The target was a ribosomal L7Ae/L30e/S12e/Gadd45 family protein from Tepidibacter.

Target sequence: MDLQSLRNEKKVIGTKQAIRALKENKAKVVFIAQDAEKHVTKHVEELSKQNNVDIIYVDFMEELGRSCNIQVGAAIVAVLK

Starting antibody Fv, numbered sequentially along each chain: VH: QVQLVQSGAEVKKTGSSVKVSCKASGYDVTRQVVHWVRQAPGQALEWMGHFLPALNSRKYNDKFKGRVTLTVDRSMSTAYMELSSLRSEDTAMYYCKTRRRSADYWGQGTMVTVSS VL: DIVMTQSPDSLAVSLGERATINCKSSQSLLSSLNKRNLLTWYQQKPGQPPKLLIYWASTRASGVPDRFSGSGSGTDFTLTISSLQAEDVAVYYCQNDNRAPYTFGQGTKVEIK

Structure prediction before any mutation:
Amino acid sequence: MDLQSLRNEKKVIGTKQAIRALKENKAKVVFIAQDAEKHVTKHVEELSKQNNVDIIYVDFMEELGRSCNIQVGAAIVAVLK
Amino acid sequence: QVQLVQSGAEVKKTGSSVKVSCKASGYDVTRQVVHWVRQAPGQALEWMGHFLPALNSRKYNDKFKGRVTLTVDRSMSTAYMELSSLRSEDTAMYYCKTRRRSADYWGQGTMVTVSS
Amino acid sequence: DIVMTQSPDSLAVSLGERATINCKSSQSLLSSLNKRNLLTWYQQKPGQPPKLLIYWASTRASGVPDRFSGSGSGTDFTLTISSLQAEDVAVYYCQNDNRAPYTFGQGTKVEIK
Repeated sequence: MDLQSLRNEKKVIGTKQAIRALKENKAKVVFIAQDAEKHVTKHVEELSKQNNVDIIYVDFMEELGRSCNIQVGAAIVAVLK
Repeated sequence: QVQLVQSGAEVKKTGSSVKVSCKASGYDVTRQVVHWVRQAPGQALEWMGHFLPALNSRKYNDKFKGRVTLTVDRSMSTAYMELSSLRSEDTAMYYCKTRRRSADYWGQGTMVTVSS
Repeated sequence: DIVMTQSPDSLAVSLGERATINCKSSQSLLSSLNKRNLLTWYQQKPGQPPKLLIYWASTRASGVPDRFSGSGSGTDFTLTISSLQAEDVAVYYCQNDNRAPYTFGQGTKVEIK
């Protein structure tokens, strides 16, 4: 797996940042880690569906964080328009 | 309701290739990681690889020495696993699977029989 | 590669009695990111795909009866069936979900004694 494919994308990392990007219609696609707690990701999933923004599921927060070149896991990443 | 449907059983000769399809009902299988797992008769499960089309990200089990190719057809919302240079020990049930939260979704399996 | 070793290879247990299956990984399955052990248990009955029982070493999947429980950490894990039922006759597999290749144990066949 090439975990660096998001590295150079214009993006925001985290639930609050993703929600803001979705509400402002700035999100192109959202990545959600499957091992994140449901209460963390539920609102983002709902907003993404409401706004017709594609959701891509990654298996693990570690993999998603690594794809963004950060030293911590990421539950959600929103790629910006 | 998620359901994965795989292509039918195959009988192949050694040295040839097989391509197994996997299509989800009710969602686009290309929006998440698709895993491929096989099981020879009476044997343990064996992870072959996975593919996330959105990131063009593939990982293979090196045991297969580059014989496995994972692809998608986005227009048909279908994932494929191709195994080349078939050997008799490749006789197995081949599964696709995806994970959604606290559940796994598995295809029904595709039996591939390899004979001389 | 992480090698997954189950014991025993087969197990015969009387109805209503406890069945215990061990799984050992050659490397720790503990994730420093979410503090979870990335170890999965599957049940497989003849002619069927595997069914997810336990993920994160100890969390039951949806619809899995309470008699199934998982425990352990690091490299040593246990699946327990507290009161074996007839429908629990199957082969059970542990799987490394920590890093690719996502290897499986060799399986443990559980039968009624």

All structures and effects on binding were computed rather than measured, each outcome reflecting how a structure prediction model judged the interface.

## Mutant 1

Two VH mutations, S to P at position 57 and R to K at position 101, were predicted to impair binding severely. VH R101 had formed hydrogen bonds with target Q34 and T41 and a salt bridge with E45, whereas VH S57 had only grazed target D2. The mutant could not be placed reliably, so neither mutation could be singled out.

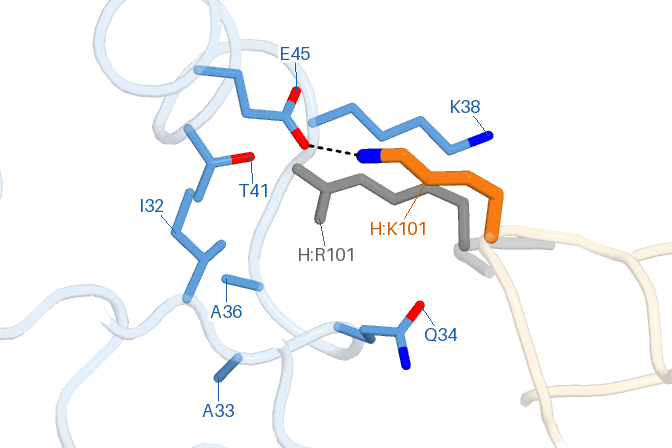
VH R to K at position 101 beside target Q34, T41 and E45, with the old side chain gray, the new one orange and target residues blue. Dashes in these pictures mark polar contacts in a single prediction; a bond that most other predictions lack is treated as absent in the text.

## Mutant 2

With V to L at VH position 33, the antibody ranked far worse than the starting design. Valine had rested against target D59. The mutant's binding geometry was uncertain, but the longer leucine may have lacked room there.

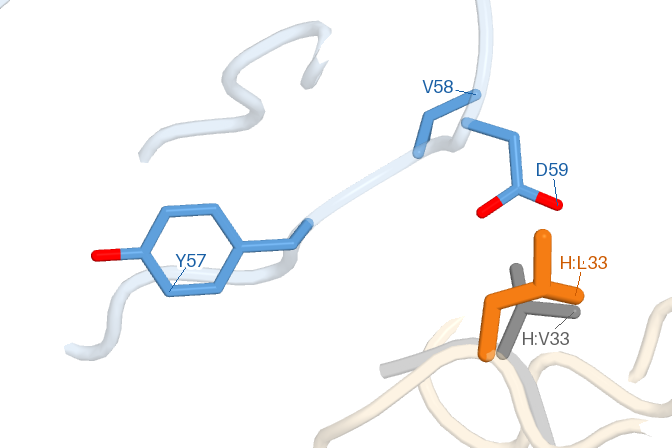
VH V to L at position 33, laid onto the earlier design's pose, near target Y57, V58 and D59.

## Mutant 3

In VH, R to K at position 31 and V to T at position 33 raised predicted affinity, giving a new working design. Lysine kept the salt bridge to target D54 and the backbone hydrogen bond with Y57, and added packing against I56. Threonine, similar in size to valine, still met target D59, although VL Y102 lost its hydrogen bond to target E63. Laying lysine's hydrocarbon stem on an isoleucine may have helped, but neither mutation was tested alone.

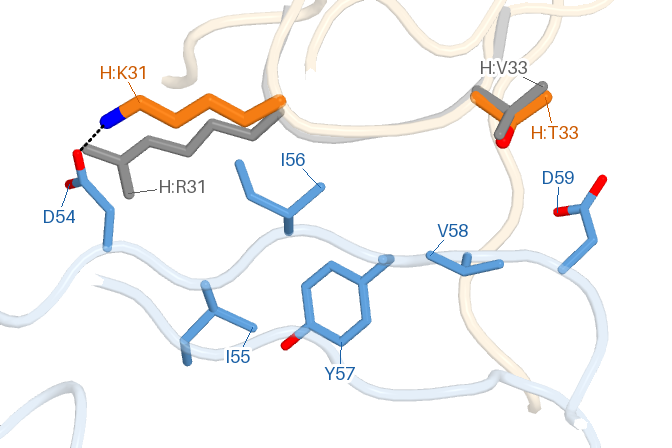
VH R to K at position 31 and V to T at position 33, with target D54 through D59.

## Mutant 4

Combining L to V at position 33 and D to T at position 97, both in VL, left the ranking essentially unchanged. Valine covered target M61, E62 and G73 as leucine had, and VL position 97 stayed at the fringe of target F60. Some VH packing disappeared without evident cost.

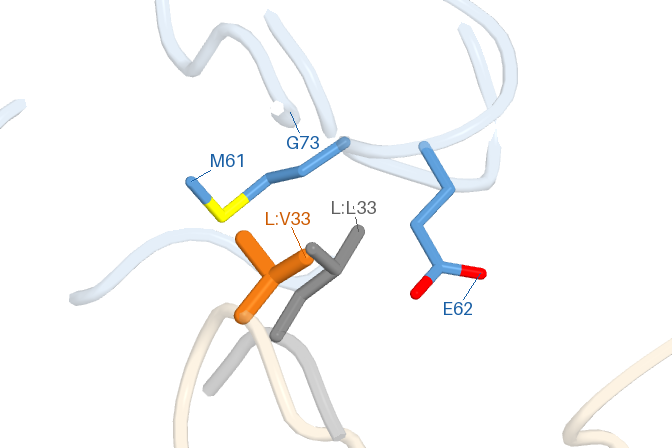
VL L to V at position 33, with target M61, E62 and G73.

## Mutant 5

Predicted affinity held steady after D to N at VH position 28 and D to S at VL position 97. The former site had no persistent target contact and the latter only brushed target F60, before and after, suggesting that neither negative charge mattered much.

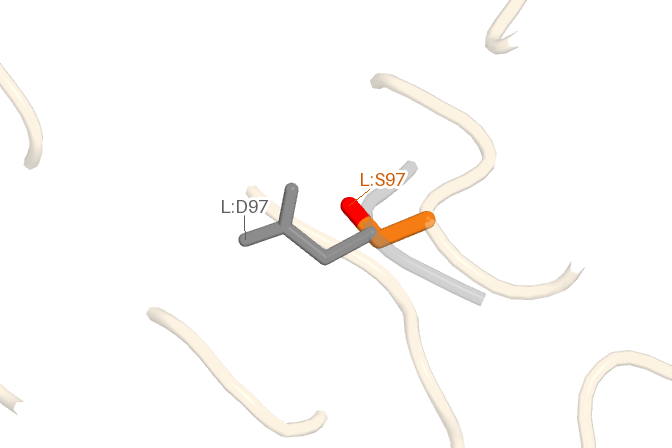
VL D to S at position 97, with no target residue near enough to draw.

## Mutant 6

R to Q at VH position 101, paired with Y to S at VL position 102, ranked level with the working design. Glutamine preserved the backbone hydrogen bond to target Q34 but gave up arginine's contacts with K38 and T41. Serine lost tyrosine's packing on target F60. The contacts did not explain why these losses were tolerated.

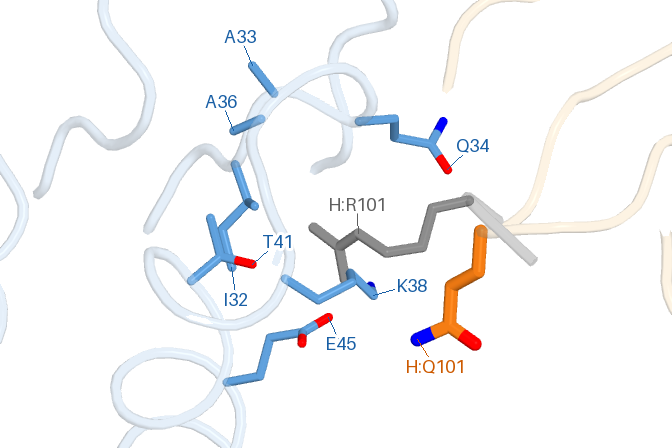
VH R to Q at position 101, with target Q34, K38 and T41.

## Mutant 7

The VH mutations A to D at position 54 and S to P at position 57 made little difference to predicted binding. Aspartate exchanged a hydrogen bond to the backbone of target L3 for one to M1, and packed against F31 as well as I56. Proline removed serine's hydrogen bond to target E63, and VH K31 lost its salt bridge. New hydrophobic packing by VH L52 and L55 may have compensated.

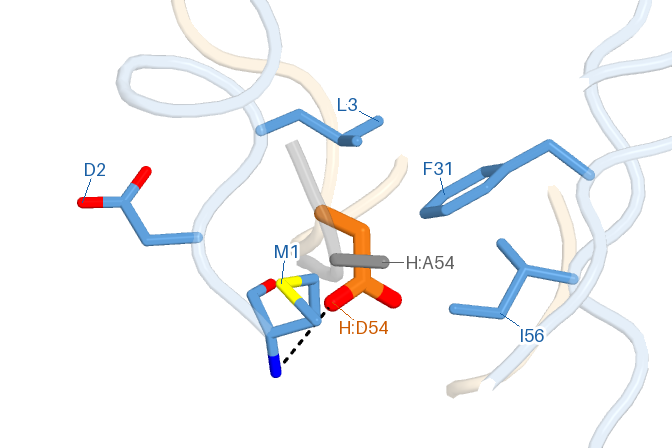
VH A to D at position 54, with target M1, L3, F31 and I56.

## Mutant 8

The modelled interface neither improved nor deteriorated with Q to F at VH position 32 and R to K at VL position 36. Phenylalanine took over glutamine's packing against target Y57, while VH R100 lost contact with that tyrosine. Lysine conserved the positive charge and the salt bridge to target E37.

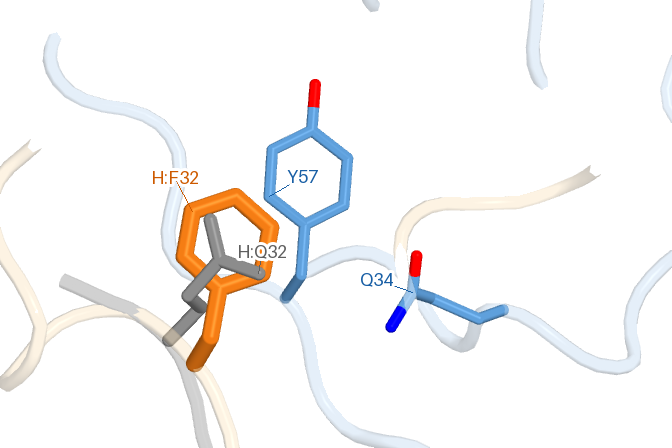
VH Q to F at position 32, with target Q34 and Y57.

## Mutant 9

A mutant carrying N to Q at VH position 56 and R to E at VL position 36 ranked about the same as the working design. Either amide merely skimmed target D2, L3 and Q4. Glutamate replaced the salt bridge to target E37 with a pairing of like charges, so that bridge appeared to contribute little.

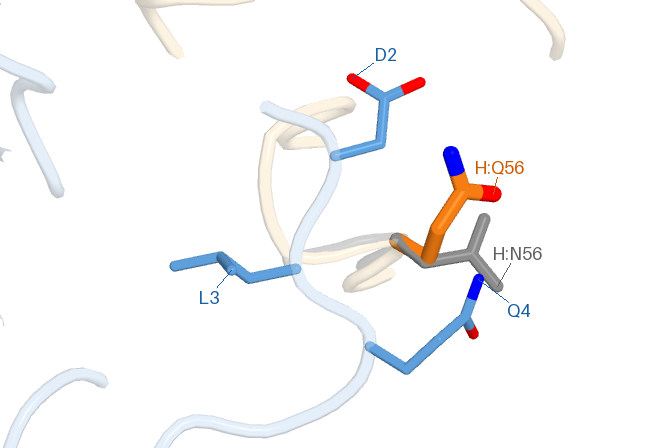
VH N to Q at position 56, with target D2, L3 and Q4.

## Mutant 10

Q to F at VH position 32, this time with L to D at VL position 33, was predicted to improve binding greatly, and both were carried forward. Phenylalanine again lay against target Y57. Aspartate stayed against target M61 and G73, left E62, and formed a hydrogen bond to the G73 backbone that a leucine side chain cannot make.

Elsewhere, VH H50 gained a hydrogen bond to target E63, and VH L52 and R99 packed against target I56 and D59, respectively, while VH T33 and R100 lost packing. The contrast with mutant 8 suggested a role for the aspartate, possibly in cooperation with the phenylalanine.

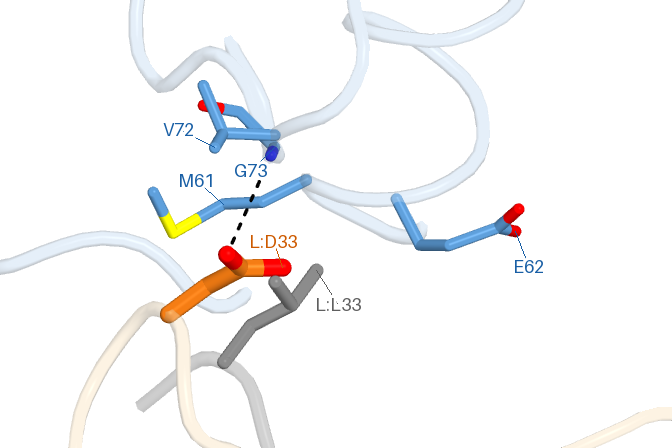
VL L to D at position 33, with target M61, E62, V72 and G73.

## Mutant 11

Predicted affinity fell sharply with T to Y at VH position 33. Threonine had only lightly touched target Y57 and D59, whereas tyrosine pressed against V58, D59 and E63. However, VH H50 lost its bond to target E63, and VH L52 its packing on target V58. As with leucine, extra bulk seemed poorly accommodated.

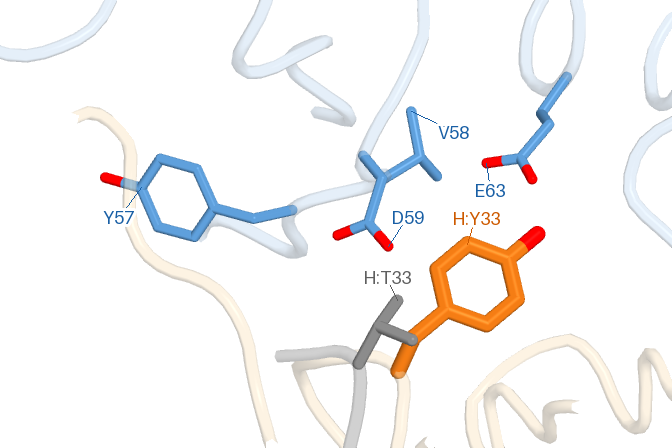
VH T to Y at position 33, with target Y57, V58, D59 and E63.

## Mutant 12

The single mutation R to K at VH position 99 improved the modelled interface and entered the working design. Lysine retained the backbone hydrogen bond to target Q34 and the packing on D59, and also reached F60. Its slimmer tip probably fitted better while preserving the charge. VH F32 gained contact with target Q34 and VL W56 with target E37, although VH R101 lost the bond from its own backbone to target Q34.

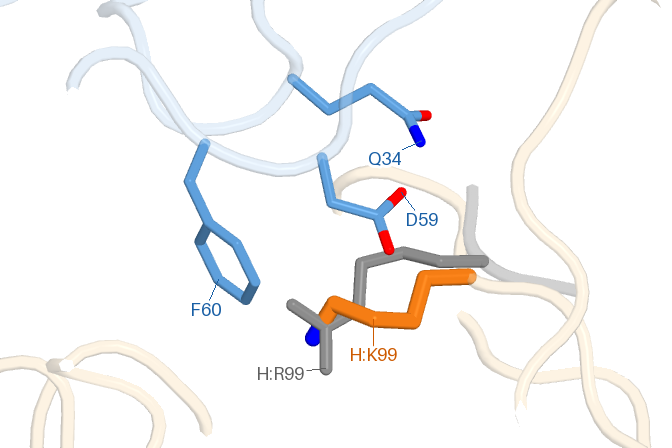
VH R to K at position 99, with target Q34, D59 and F60.

## Mutant 13

With K to G at position 31 and A to N at position 54, both in VH, the antibody was predicted to bind much worse. Glycine maintained the backbone bond with target Y57 but forfeited the D54 salt bridge and the packing on D54 and I56. Asparagine still touched target I56, as alanine had. The missing lysine side chain was the likelier cause, though it was not isolated.

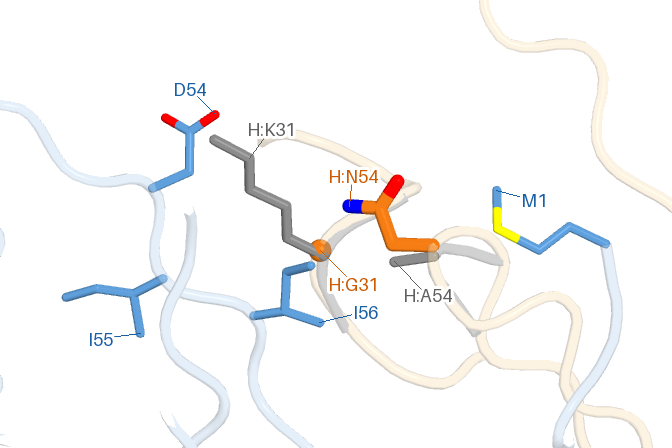
VH K to G at position 31 and A to N at position 54, with target M1, D54 and I56.

## Mutant 14

The reversion F to Q at VH position 32 ranked far worse. The ring had packed against target Q34 and Y57, but glutamine scarcely reached Y57. VH L52 also lost contact with target I56, and VH K99 with target D59 and F60. Phenylalanine thus mattered in this background, perhaps by steadying the neighbouring loops.

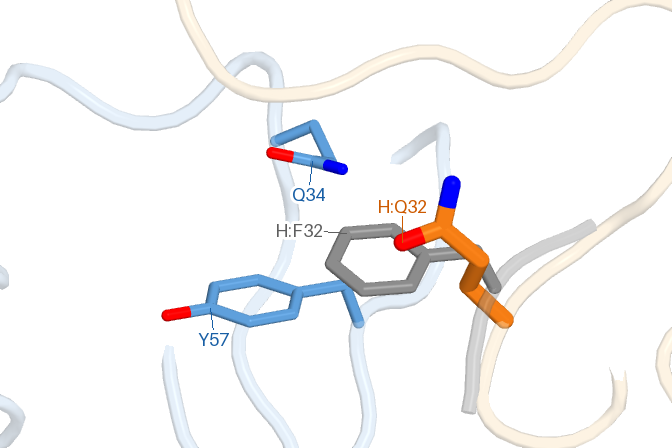
VH F to Q at position 32, with target Q34 and Y57.

## Mutant 15

No appreciable shift in predicted affinity followed N to D at VH position 56 and N to L at VL position 98. The VH site traded a glancing contact with target L3 for one with D2, and the VL site made no lasting contact with either side chain. Both appeared peripheral.

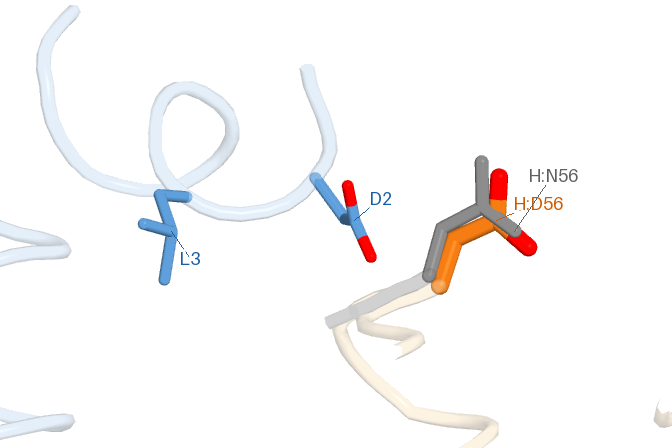
VH N to D at position 56, with target D2 and L3.

## Mutant 16

R to Q at VH position 101 and W to Y at VL position 56 were together predicted to impair binding. Glutamine kept the hydrogen bonds to the backbone of target Q34 and A36 but lost K38 and T41. Tyrosine bonded to the backbone of target Q34 and D35 but lacked tryptophan's packing on E37. The bonds from VH H50 to target E63 and from VL D33 to target G73 also vanished. Glutamine had been tolerated in mutant 6, which cast suspicion on the tyrosine, although the backgrounds differed.

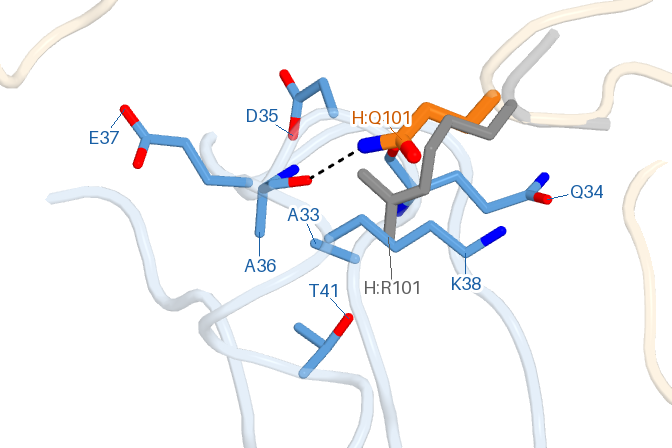
VH R to Q at position 101, with target Q34, A36, K38 and T41.

## Mutant 17

The modelled interface deteriorated markedly after K to A at position 31 and F to Q at position 32 in VH. Alanine held on to target I56 and Y57 but could not form the D54 salt bridge, and glutamine met target Y57 but not Q34. VH K99 again lost its packing. Since the reversion alone had been very costly, alanine's share remained unclear.

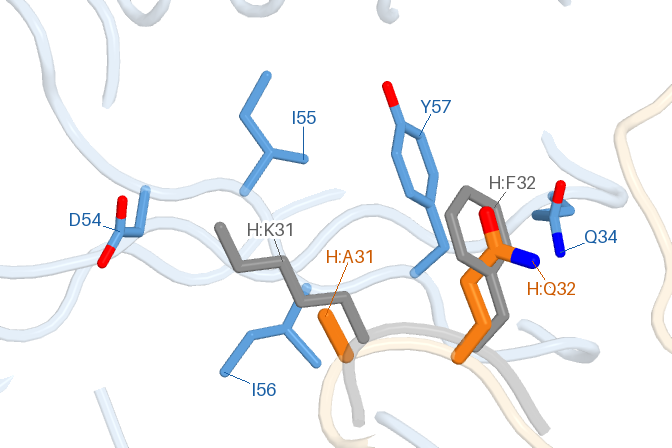
VH K to A at position 31 and F to Q at position 32, with target Q34, D54, I56 and Y57.

## Mutant 18

P to V at VH position 53 lowered predicted affinity steeply. Neither residue made sustained contact with the target, yet VH K31, F32 and L52 lost packing on target D54, Q34 and I56, respectively. Proline's rigid ring may have held the loop in a shape that supported these contacts.

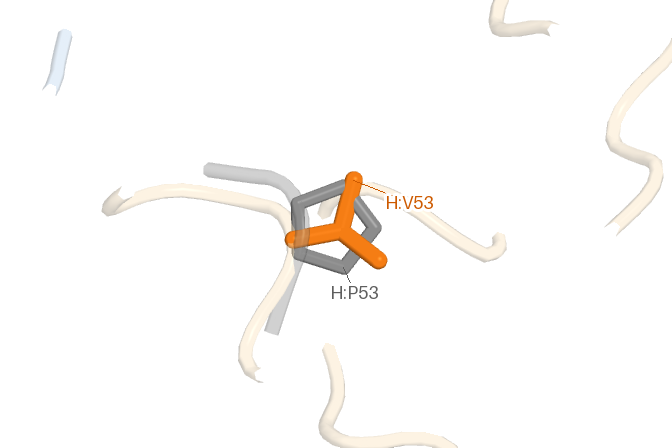
VH P to V at position 53, with no target residue near enough to draw.

## The resulting design

Mutant 12 was the best design overall, ranking far better than the start, with a confidently predicted interface. It carried K31, F32, T33 and K99 in VH and D33 in VL.

Final sequence: VH: QVQLVQSGAEVKKTGSSVKVSCKASGYDVTKFTVHWVRQAPGQALEWMGHFLPALNSRKYNDKFKGRVTLTVDRSMSTAYMELSSLRSEDTAMYYCKTKRRSADYWGQGTMVTVSS VL: DIVMTQSPDSLAVSLGERATINCKSSQSLLSSDNKRNLLTWYQQKPGQPPKLLIYWASTRASGVPDRFSGSGSGTDFTLTISSLQAEDVAVYYCQNDNRAPYTFGQGTKVEIK

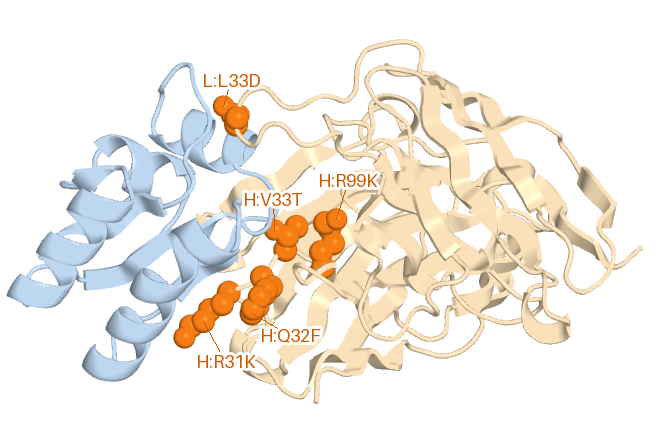
The final complex, with the target pale blue, the binder pale orange and side chains differing from the start as orange spheres.

The predictions favored a binder that gripped the target from D54 to F60, with lysine at VH 31 against target D54 and I56, phenylalanine at VH 32 against target Y57 and Q34, and lysine at VH 99 against target D59 and F60. Hydrogen bonds from VL D33 to target G73 and from VH H50 to target E63 accompanied the largest gain. The predictions also favored a small side chain at VH 33 and proline at VH 53, while VH 28 and 56 and VL 36, 97 and 98 tolerated the substitutions tried. They argued against adding bulk at VH 33, removing the ring at VH 32, replacing VH R101 and VL W56 together and, less certainly, truncating VH K31.